The binder covered a mixed surface on bacterial 3-hydroxyacyl-[acyl-carrier-protein] dehydratase FabZ: the edge of a β-strand, where backbone groups were available for hydrogen bonding, and an adjoining, largely hydrophobic patch of helices and loops. All structures were modelled, and computation rather than measurement decided whether a substitution strengthened binding, weakened it or left it unchanged.

Target sequence: MNVTEIMQYLPHRYPFLLIDRVLDIDLEGQKITAMKNVTFNEPFFQGHFPGHPIMPGVMIVEAMAQVGGVLGLKLLQHEGHSTDNCLIYFMTVDKTKFRVPVVPGDTLTFKIHMTRRKGAICQLEAQAFVDDEMVCESQLKAMIKVNGDA

Starting minibinder, 77 residues: GEPLSYGDYENEFSFSVVALPLRLGTKSVDEVVEIMKESGSKLSENFLNELKYLLVAFKILSKEKAEEFVKKIKENQ

The two are predicted to dock like this:
Amino acid sequence: MNVTEIMQYLPHRYPFLLIDRVLDIDLEGQKITAMKNVTFNEPFFQGHFPGHPIMPGVMIVEAMAQVGGVLGLKLLQHEGHSTDNCLIYFMTVDKTKFRVPVVPGDTLTFKIHMTRRKGAICQLEAQAFVDDEMVCESQLKAMIKVNGDA
Amino acid sequence: GEPLSYGDYENEFSFSVVALPLRLGTKSVDEVVEIMKESGSKLSENFLNELKYLLVAFKILSKEKAEEFVKKIKENQ
């Protein structure tokens, strides 16, 4: 799934649509793998930090949340819902750990697993890797809203 | 290695919870502040500092408006 296909699921656009490709979707396992190339031209490197570029932790978590959004909408579509009427809204981010700084030239691989779904509330485990080393992990909670549902 | 730019996050929001409604013009700054407060989350200083920086870096808010946004969130915590 390329960025043009991702834009059919997510409302995010340039410059804060962060996902370059979806590599795999396991609907039965409720898992998704995606990737982002980290380049020095990104807006958040302007002042973070002069002479010492490091991707902000908020942006790493945001990218993981975007991958989780694609998974959530793909699961709803598989269940017969129209994605035109669905919105995934991330409410909270918990137990986030940043293990290794992410710098220009890195490729992030995201692995997201929806571990629980109860009504409109979803829980997801999120992990980010560079060269098969975990650089970030987090727990996400999201709300799925379907327009016209009570 | 040691994290260089940020600490651990608990009960925070994703950037898009704030950025997307402001970027698209679907919600005002005050409406986004209310959404964040209604969640009951307590937001860390590190998260708020990064959020403020990113809203300016992505040209979603001016420096002045980003400062005002963070102040409104802090006033009710």
């Amino acid at each position: 799934m390329n960025v043009t296909e991702i834009m059919q699921y997510l409302p995010h656009r340039y410059p804060f649509l962060l996902i370059d490709r979806v590599l795999d979707i396991d609907l039965e396992g409720q898992k998704i793998t995606a990737m982002k190339n980290v380049t020095f031209n990104e807006p958040f490197f302007q002042g973070h930090f002069p002479g010492h570029p490091i991707m902000p932790g908020v942006m790493i978590v945001e990218a993981m949340a975007q991958v989780g959004g694609v998974l959530g909408l793909k699961l709803l579509q598989h269940e017969g819902h129209s994605t035109d009427n669905c919105l995934i809204y991330f409410m909270t981010v918990d137990k986030t750990k940043f293990r290794v700084p992410v710098v220009p030239g890195d490729t992030l691989t995201f692995k997201i697993h929806m571990t629980r779904r109860k009504g409109a509330i979803c829980q997801l485990e999120a992990q980010a890797f560079v060269d098969d080393e975990m650089v970030c992990e987090s727990q996400l909670k999201a709300m799925i809203k379907v327009n016209g549902d009570a | 290695g040691e994290p260089l730019s940020y600490g651990d996050y608990e009960n925070e929001f994703s950037f898009s919870v704030v950025a997307l409604p402001l970027r698209l013009g679907t919600k005002s700054v005050d409406e986004v502040v209310e959404i964040m407060k209604e969640s009951g989350s307590k937001l860390s200083e590190n998260f708020l500092n990064e959020l403020k920086y990113l809203l300016v870096a992505f040209k979603i808010l001016s420096k002045e408006k980003a400062e005002e946004f963070v102040k409104k969130i802090k006033e009710n915590q």

The binder's N-terminal loop ran along target residues Val93 to Pro101. Its first helix met target Phe16 and Glu62, while its third lay across target Phe44, His48, Val58 and Met59. Every substitution below was made in the binder.

## Mutant 1

With p.Tyr6Trp, p.Asp8Tyr and p.Phe13Trp, the mutant scored below the starting design. Binder Tyr6 had rested against target Ile54, Pro56, Gly57 and Phe98; tryptophan instead lay along Phe98 to Pro101. Binder Tyr8 reached target Lys97, and position 13 kept its contact with target Met91. The new contacts may not have repaid those lost, and the starting design remained the running best.

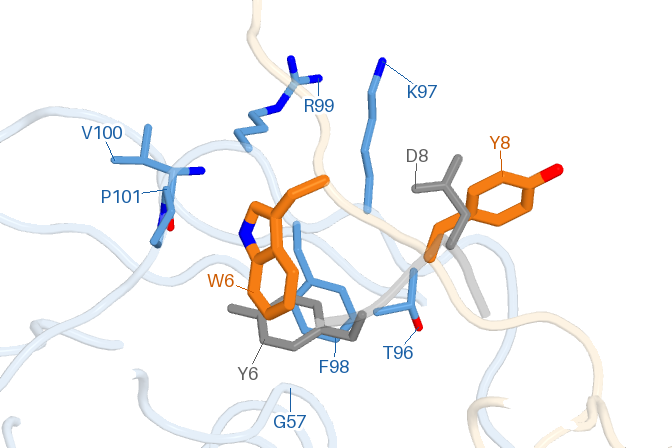
Binder p.Tyr6Trp and p.Asp8Tyr near target Lys97, Phe98 and Pro101, with the old binder laid onto the new pose, old side chains gray, new ones orange and target residues blue. Each close-up shows one of several predicted models, with close polar atoms joined by dashes; a bond that most other predictions lack is treated as absent in the text.

## Mutant 2

The modelled interface improved with p.Glu12Val, p.Ser14Pro and p.Ala57Asn. Binder Val12 kept the backbone hydrogen bond to target Val93 and added packing against Val61 and Val93. Where serine had made little contact, binder Pro14 settled against target Val61, Glu62, Ala65 and Val93. Binder Asn57 hydrogen-bonded to the backbone of target Pro43 and Phe44, which alanine's methyl group could not do. Both nonpolar burial and the polar bonds plausibly helped, and all three substitutions were carried forward.

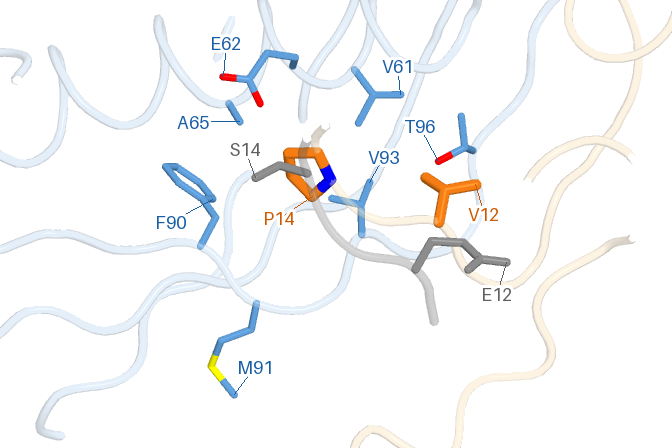
Binder p.Ser14Pro and p.Glu12Val beside target Val61, Glu62, Ala65 and Val93.

## Mutant 3

The predicted effect of p.Gly1Tyr, p.Glu2Ser and p.Leu4Trp was negative. Binder Tyr1 found target His52 and Ile54, which Ser2 only approached at Ile54. Binder position 4 exchanged target Gly57 and Phe98 for His48 and Phe49, and contacts with target Pro101 and Asp94 lapsed elsewhere. The bulky rings may have drawn the loop off its earlier path.

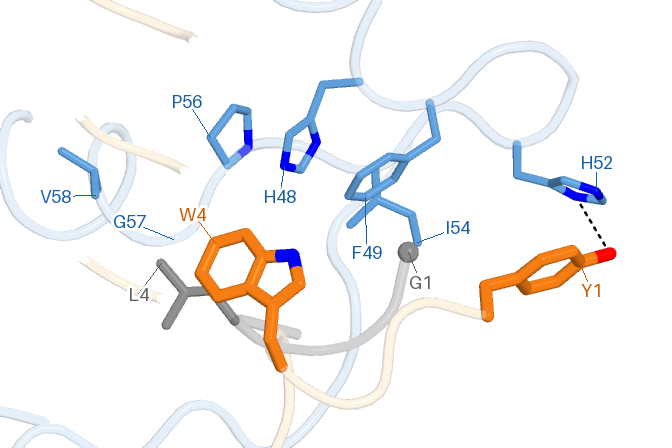
Binder p.Leu4Trp and p.Gly1Tyr near target His48, Phe49, His52 and Ile54.

## Mutant 4

Combining p.Ser16Lys, p.Tyr53Asn and p.Phe58Leu gave a mutant that scored far below the running best. It could not be placed reliably, so only the old contacts offered clues. Binder Ser16 had hydrogen-bonded to target Glu62, while binder Tyr53 and Phe58 had covered the patch around target Phe44. Shrinking both rings, or crowding a small polar site with lysine, could have been responsible.

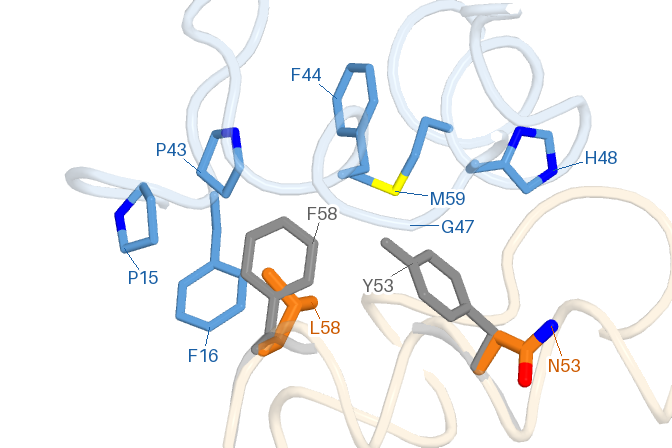
Binder p.Phe58Leu and p.Tyr53Asn, laid onto the earlier pose, by target Phe16, Phe44 and His48.

## Mutant 5

The pair p.Glu10Asn and p.Asn11Lys was predicted to impair binding. Binder position 10 kept its backbone hydrogen bond to target Lys95, and binder Lys11 replaced a hydrogen bond to target Asp94 with a salt bridge. These local changes did not explain the decline, although the loop lost some packing elsewhere, against target Thr92, Phe98 and Pro101. Mutant 2 remained the running best.

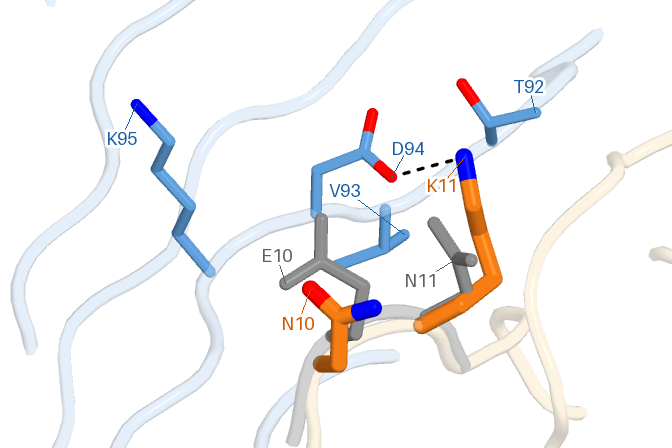
Binder p.Glu10Asn and p.Asn11Lys along target Thr92 to Lys95.

## Mutant 6

For p.Asp8Glu, p.Asn11Lys and p.Ser16Thr, the predicted effect was positive. Binder Glu8 stayed against target Lys97, and binder Lys11 again paired with target Asp94. Binder Thr16 preserved serine's hydrogen bonds to target Glu62 while adding packing against His12, Phe16 and Glu62. Threonine's extra methyl group may have filled spare room, though its contribution was not isolated. The lysine had now appeared in both a gain and a loss, so its salt bridge guaranteed nothing. This mutant became the running best.

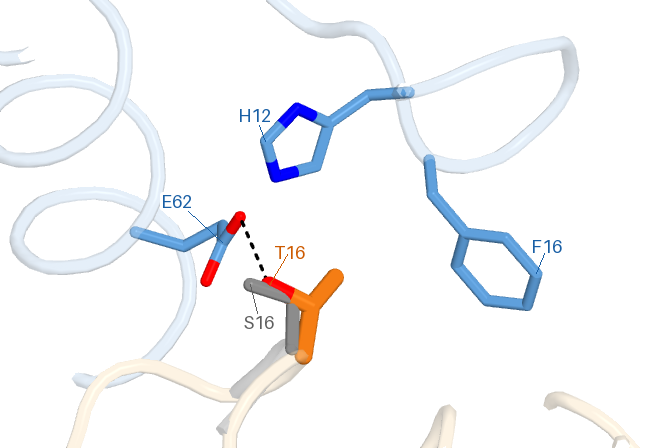
Binder p.Ser16Thr among target His12, Phe16 and Glu62.

## Mutant 7

Together, p.Phe13Pro and p.Ser41Leu were predicted to improve binding. Neither position made much contact before or after: binder Pro13 had no consistent partner, and Leu41 only grazed target Thr92. Binder Tyr9, however, gained packing against target Gly57 and a hydrogen bond to the backbone of Val58, while other loop contacts came and went. Proline restricts backbone motion, so an indirect effect on loop shape was plausible. Both substitutions entered the running best.

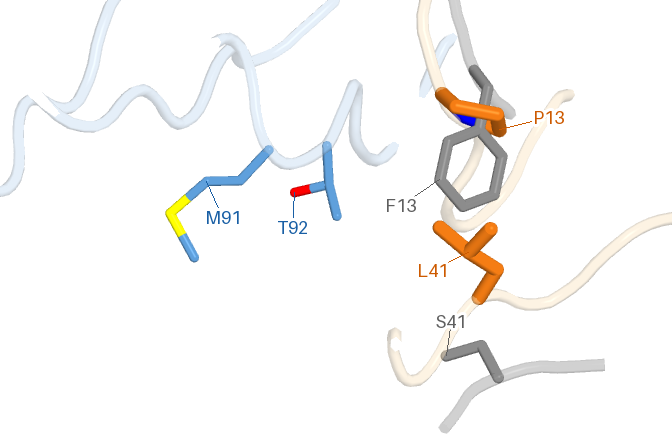
Binder p.Phe13Pro and p.Ser41Leu with target Met91 and Thr92.

## Mutant 8

The modelled interface deteriorated sharply with p.Tyr9His and p.Phe15Trp. Binder Tyr9 had linked target Gly57, Val58 and Val61 with Thr96 and Phe98, whereas histidine held no lasting contact. Binder Trp15 retained most of phenylalanine's partners but lost target Met59. The contacts pointed mainly to position 9, where a smaller, more polar ring probably fitted poorly.

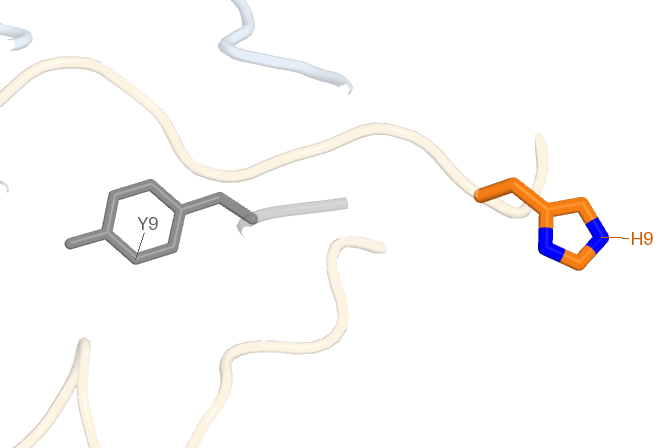
Binder p.Tyr9His, with the old binder laid onto the new pose and no target residue drawn.

## Mutant 9

The substitutions p.Ser5Asn, p.Glu8Phe and p.Phe15Met had a strongly negative predicted effect. No dependable arrangement of the complex emerged. Binder Ser5 had been peripheral, but Glu8 had lain against target Lys97, and binder Phe15 against target Phe16, Val58, Met59 and Glu62. Flexible methionine may have been a poor replacement for that broad, rigid ring.

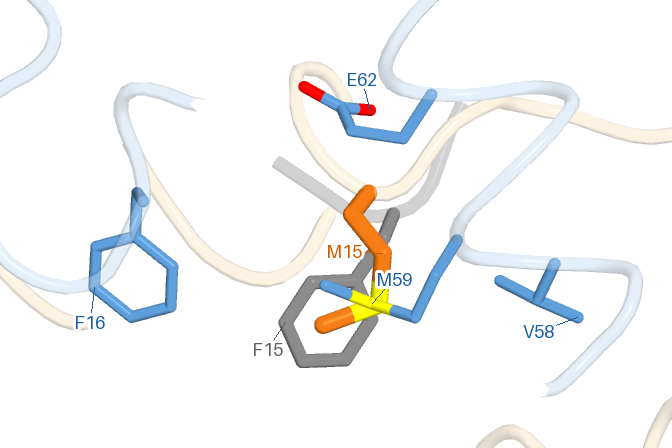
Binder p.Phe15Met with target Phe16, Val58, Met59 and Glu62.

## Mutant 10

Carrying p.Ser5Arg and p.Tyr9Met, this mutant scored far below the running best. Binder Arg5 brought a positive charge close to target Lys97. Binder Met9 still touched target Val58, Thr96 and Phe98, but lost Gly57, Val61 and the hydrogen bonds to Val58 and Lys95. Charge repulsion and the missing phenol group could both have contributed.

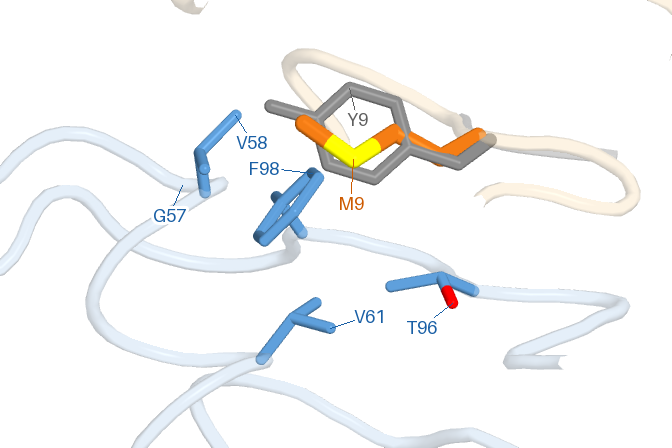
Binder p.Tyr9Met among target Gly57, Val58, Val61, Thr96 and Phe98.

## Mutant 11

The set p.Asn57Asp, p.Phe58Leu and p.Ile60Met was predicted to impair binding severely, and the binder's placement became uncertain. Aspartate lacks the amide donor with which binder Asn57 had bonded to the backbone of target Pro43 and Phe44. Leucine may also have covered less of target Pro15, Phe16, Pro43 and Met59 than binder Phe58 had. Binder Ile60 had touched target Phe16 too, so no single cause could be assigned.

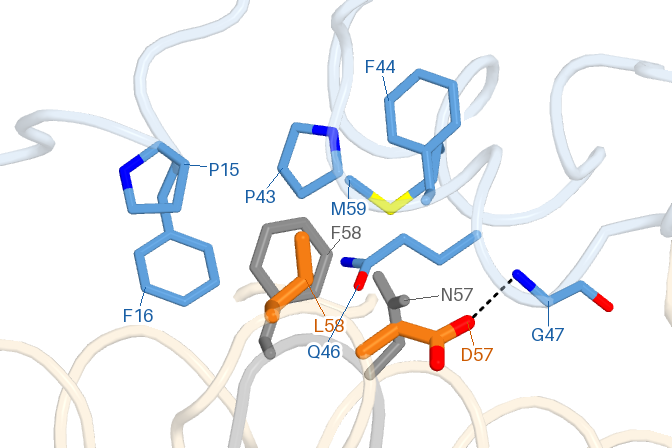
Binder p.Phe58Leu and p.Asn57Asp near target Pro15, Phe16, Pro43 and Phe44.

## Mutant 12

After p.Leu20Val and p.Leu54Met, the modelled interface deteriorated greatly. Binder position 20 still met target Phe16, and binder Met54 kept target Pro56, Val58 and Met59 while adding Phe44. These contacts hardly accounted for so large a decline. Neighbours may have been displaced, since binder Phe15 lost target Val58 and binder Thr16 lost a hydrogen bond to target His12.

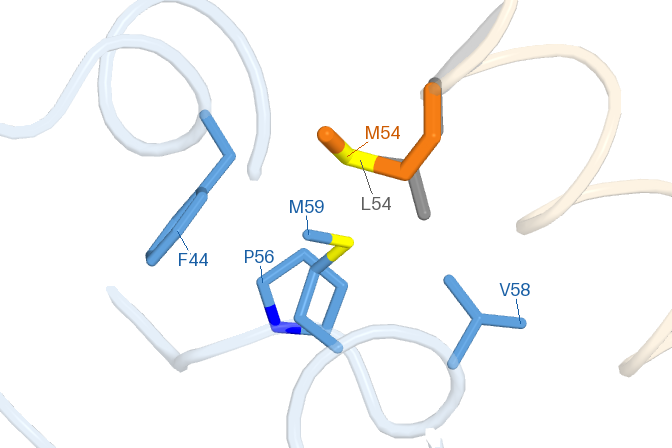
Binder p.Leu54Met against target Phe44, Pro56, Val58 and Met59.

## Mutant 13

A large negative effect was predicted for p.Leu4Ile, p.Glu8Arg and p.Phe15Ile. Binder position 4 moved from target Pro101 to Phe49, and binder Arg8 set a like charge beside target Lys97. Binder Ile15 held on to target Glu62 but lost Phe16, Val58 and Met59, suggesting that it lacked the ring's reach. Binder Tyr9 also gave up part of its site.

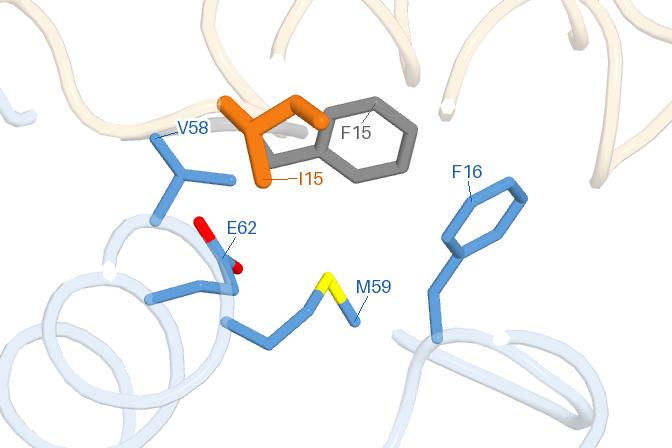
Binder p.Phe15Ile with target Phe16, Val58, Met59 and Glu62.

## Mutant 14

With p.Tyr6Asp and p.Glu10Tyr, the design scored far below the running best. Binder position 6 made only glancing contact before and after. Binder Tyr10 lost the backbone hydrogen bond to target Lys95, and the salt bridge from binder Lys11 to target Asp94 disappeared. The new side chains apparently disturbed the loop's alignment along the strand.

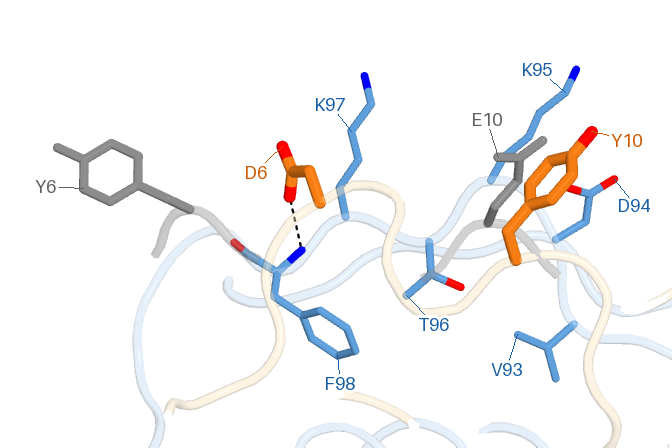
Binder p.Tyr6Asp and p.Glu10Tyr along target Val93 to Phe98, with the old binder laid onto the new pose.

## Mutant 15

Predicted binding was greatly impaired by p.Ser5Glu, p.Tyr9Phe and p.Val12Tyr. Binder position 5 stayed marginal, and Tyr12 kept the backbone bond to target Val93. Binder Phe9 retained only packing against target Val58 and Phe98, with none of tyrosine's hydrogen bonds. This suggested a positioning role for the hydroxyl, although the added bulk at binder position 12 could also have shifted the loop.

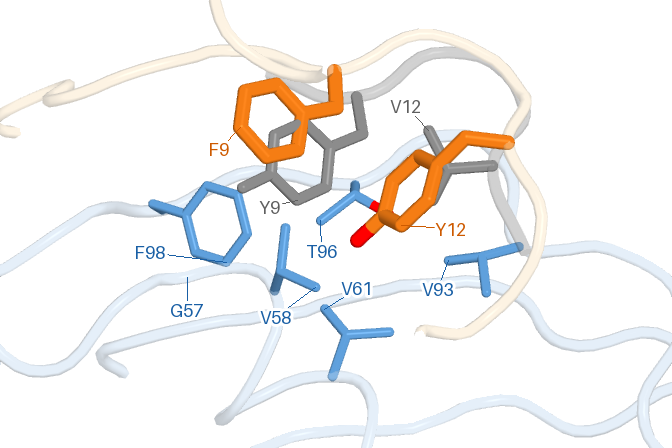
Binder p.Tyr9Phe and p.Val12Tyr near target Val58, Val93, Thr96 and Phe98.

## Mutant 16

The predicted effect of p.Ser5Thr, p.Glu50Ile and p.Leu51Met was strongly negative, leaving no trustworthy model of the complex. Binder Ser5 and Leu51 had scarcely met the target, but Glu50 had hydrogen-bonded to target His48 and the backbone of Gly57 and Val58. An isoleucine side chain cannot make such bonds, which offered the likeliest explanation.

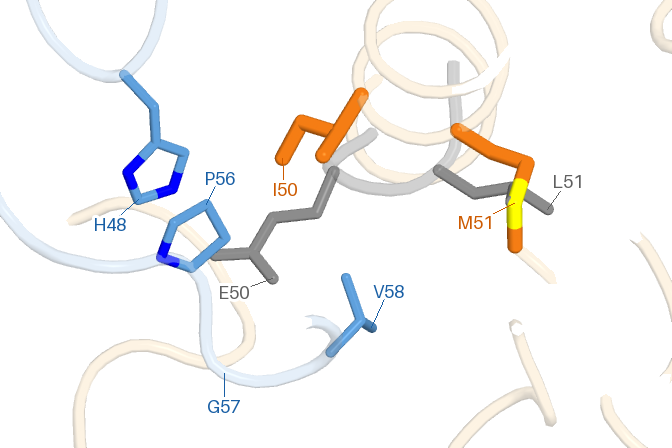
Binder p.Glu50Ile and p.Leu51Met by target His48, Pro56, Gly57 and Val58.

## Mutant 17

The mutant bearing p.Ser5Tyr, p.Tyr6Val and p.Phe58Val scored far below the running best, and its position on the target was unresolved. Binder Ser5 and Tyr6 had only brushed target Phe98, whereas binder Phe58 had covered target Pro15, Phe16, Pro43 and Met59. Valine was perhaps too small for that patch, consistent with both mutants that placed leucine there.

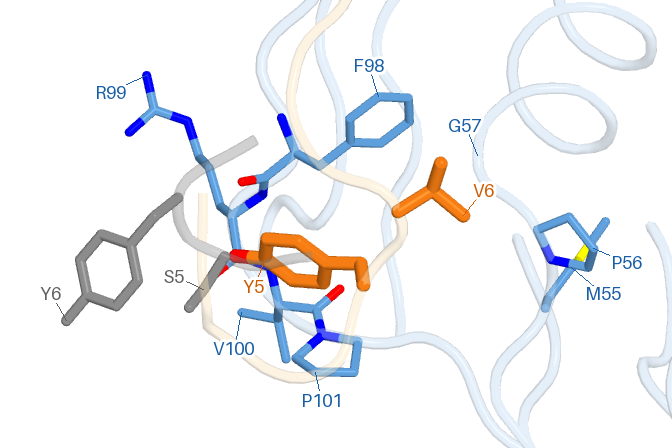
Binder p.Tyr6Val and p.Ser5Tyr, laid onto the earlier pose, near target Pro56, Phe98 and Pro101.

## The resulting design

Mutant 7 was the best overall and scored far above the starting design, with a confidently predicted interface. It combined p.Glu12Val, p.Ser14Pro and p.Ala57Asn from mutant 2, p.Asp8Glu, p.Asn11Lys and p.Ser16Thr from mutant 6, and its own p.Phe13Pro and p.Ser41Leu.

Final sequence: GEPLSYGEYEKVPPFTVVALPLRLGTKSVDEVVEIMKESGLKLSENFLNELKYLLVNFKILSKEKAEEFVKKIKENQ

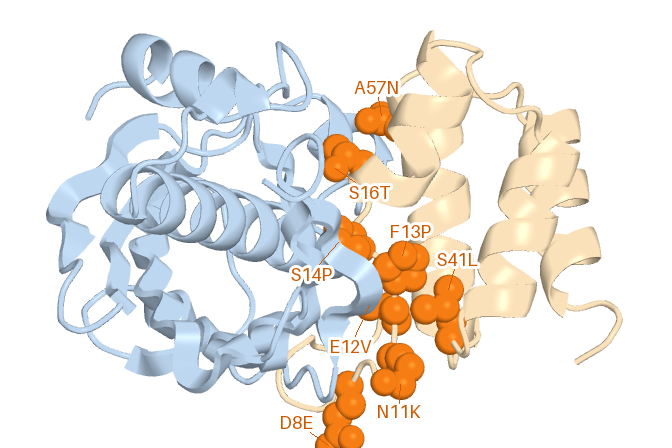
The final complex, with the target pale blue, the binder pale orange and side chains that differ from the start as orange spheres.

## What the predictions favored

Because substitutions always came in groups, preferences at single positions remained inferences. Along the strand edge, the predictions favored a binder loop whose residues 9, 10 and 12 bonded backbone to backbone with target Val93, Lys95 and Thr96. Binder Tyr9 supplied both a ring for packing and a hydroxyl for the backbone of target Val58. The favored loop also had a compact Val12, prolines at 13 and 14, an acidic residue 8 beside target Lys97 and a basic residue 11 beside target Asp94.

On the hydrophobic patch, the predictions favored aromatic rings at binder positions 15, 53 and 58, with leucines at 20 and 54. Polar groups belonged where they had partners: binder Thr16 at target His12 and Glu62, binder Glu50 at target His48 and the Gly57 and Val58 backbone, and binder Asn57 at the backbone of target Pro43 and Phe44.

The predictions argued against replacing binder Tyr9, even with phenylalanine, shrinking the aromatic anchors, removing the hydrogen-bonding groups at 50 and 57, or bringing positive charge near target Lys97. Every mutant that introduced a bulky aromatic residue into the N-terminal loop also scored below the running best, even when the ring found new contacts.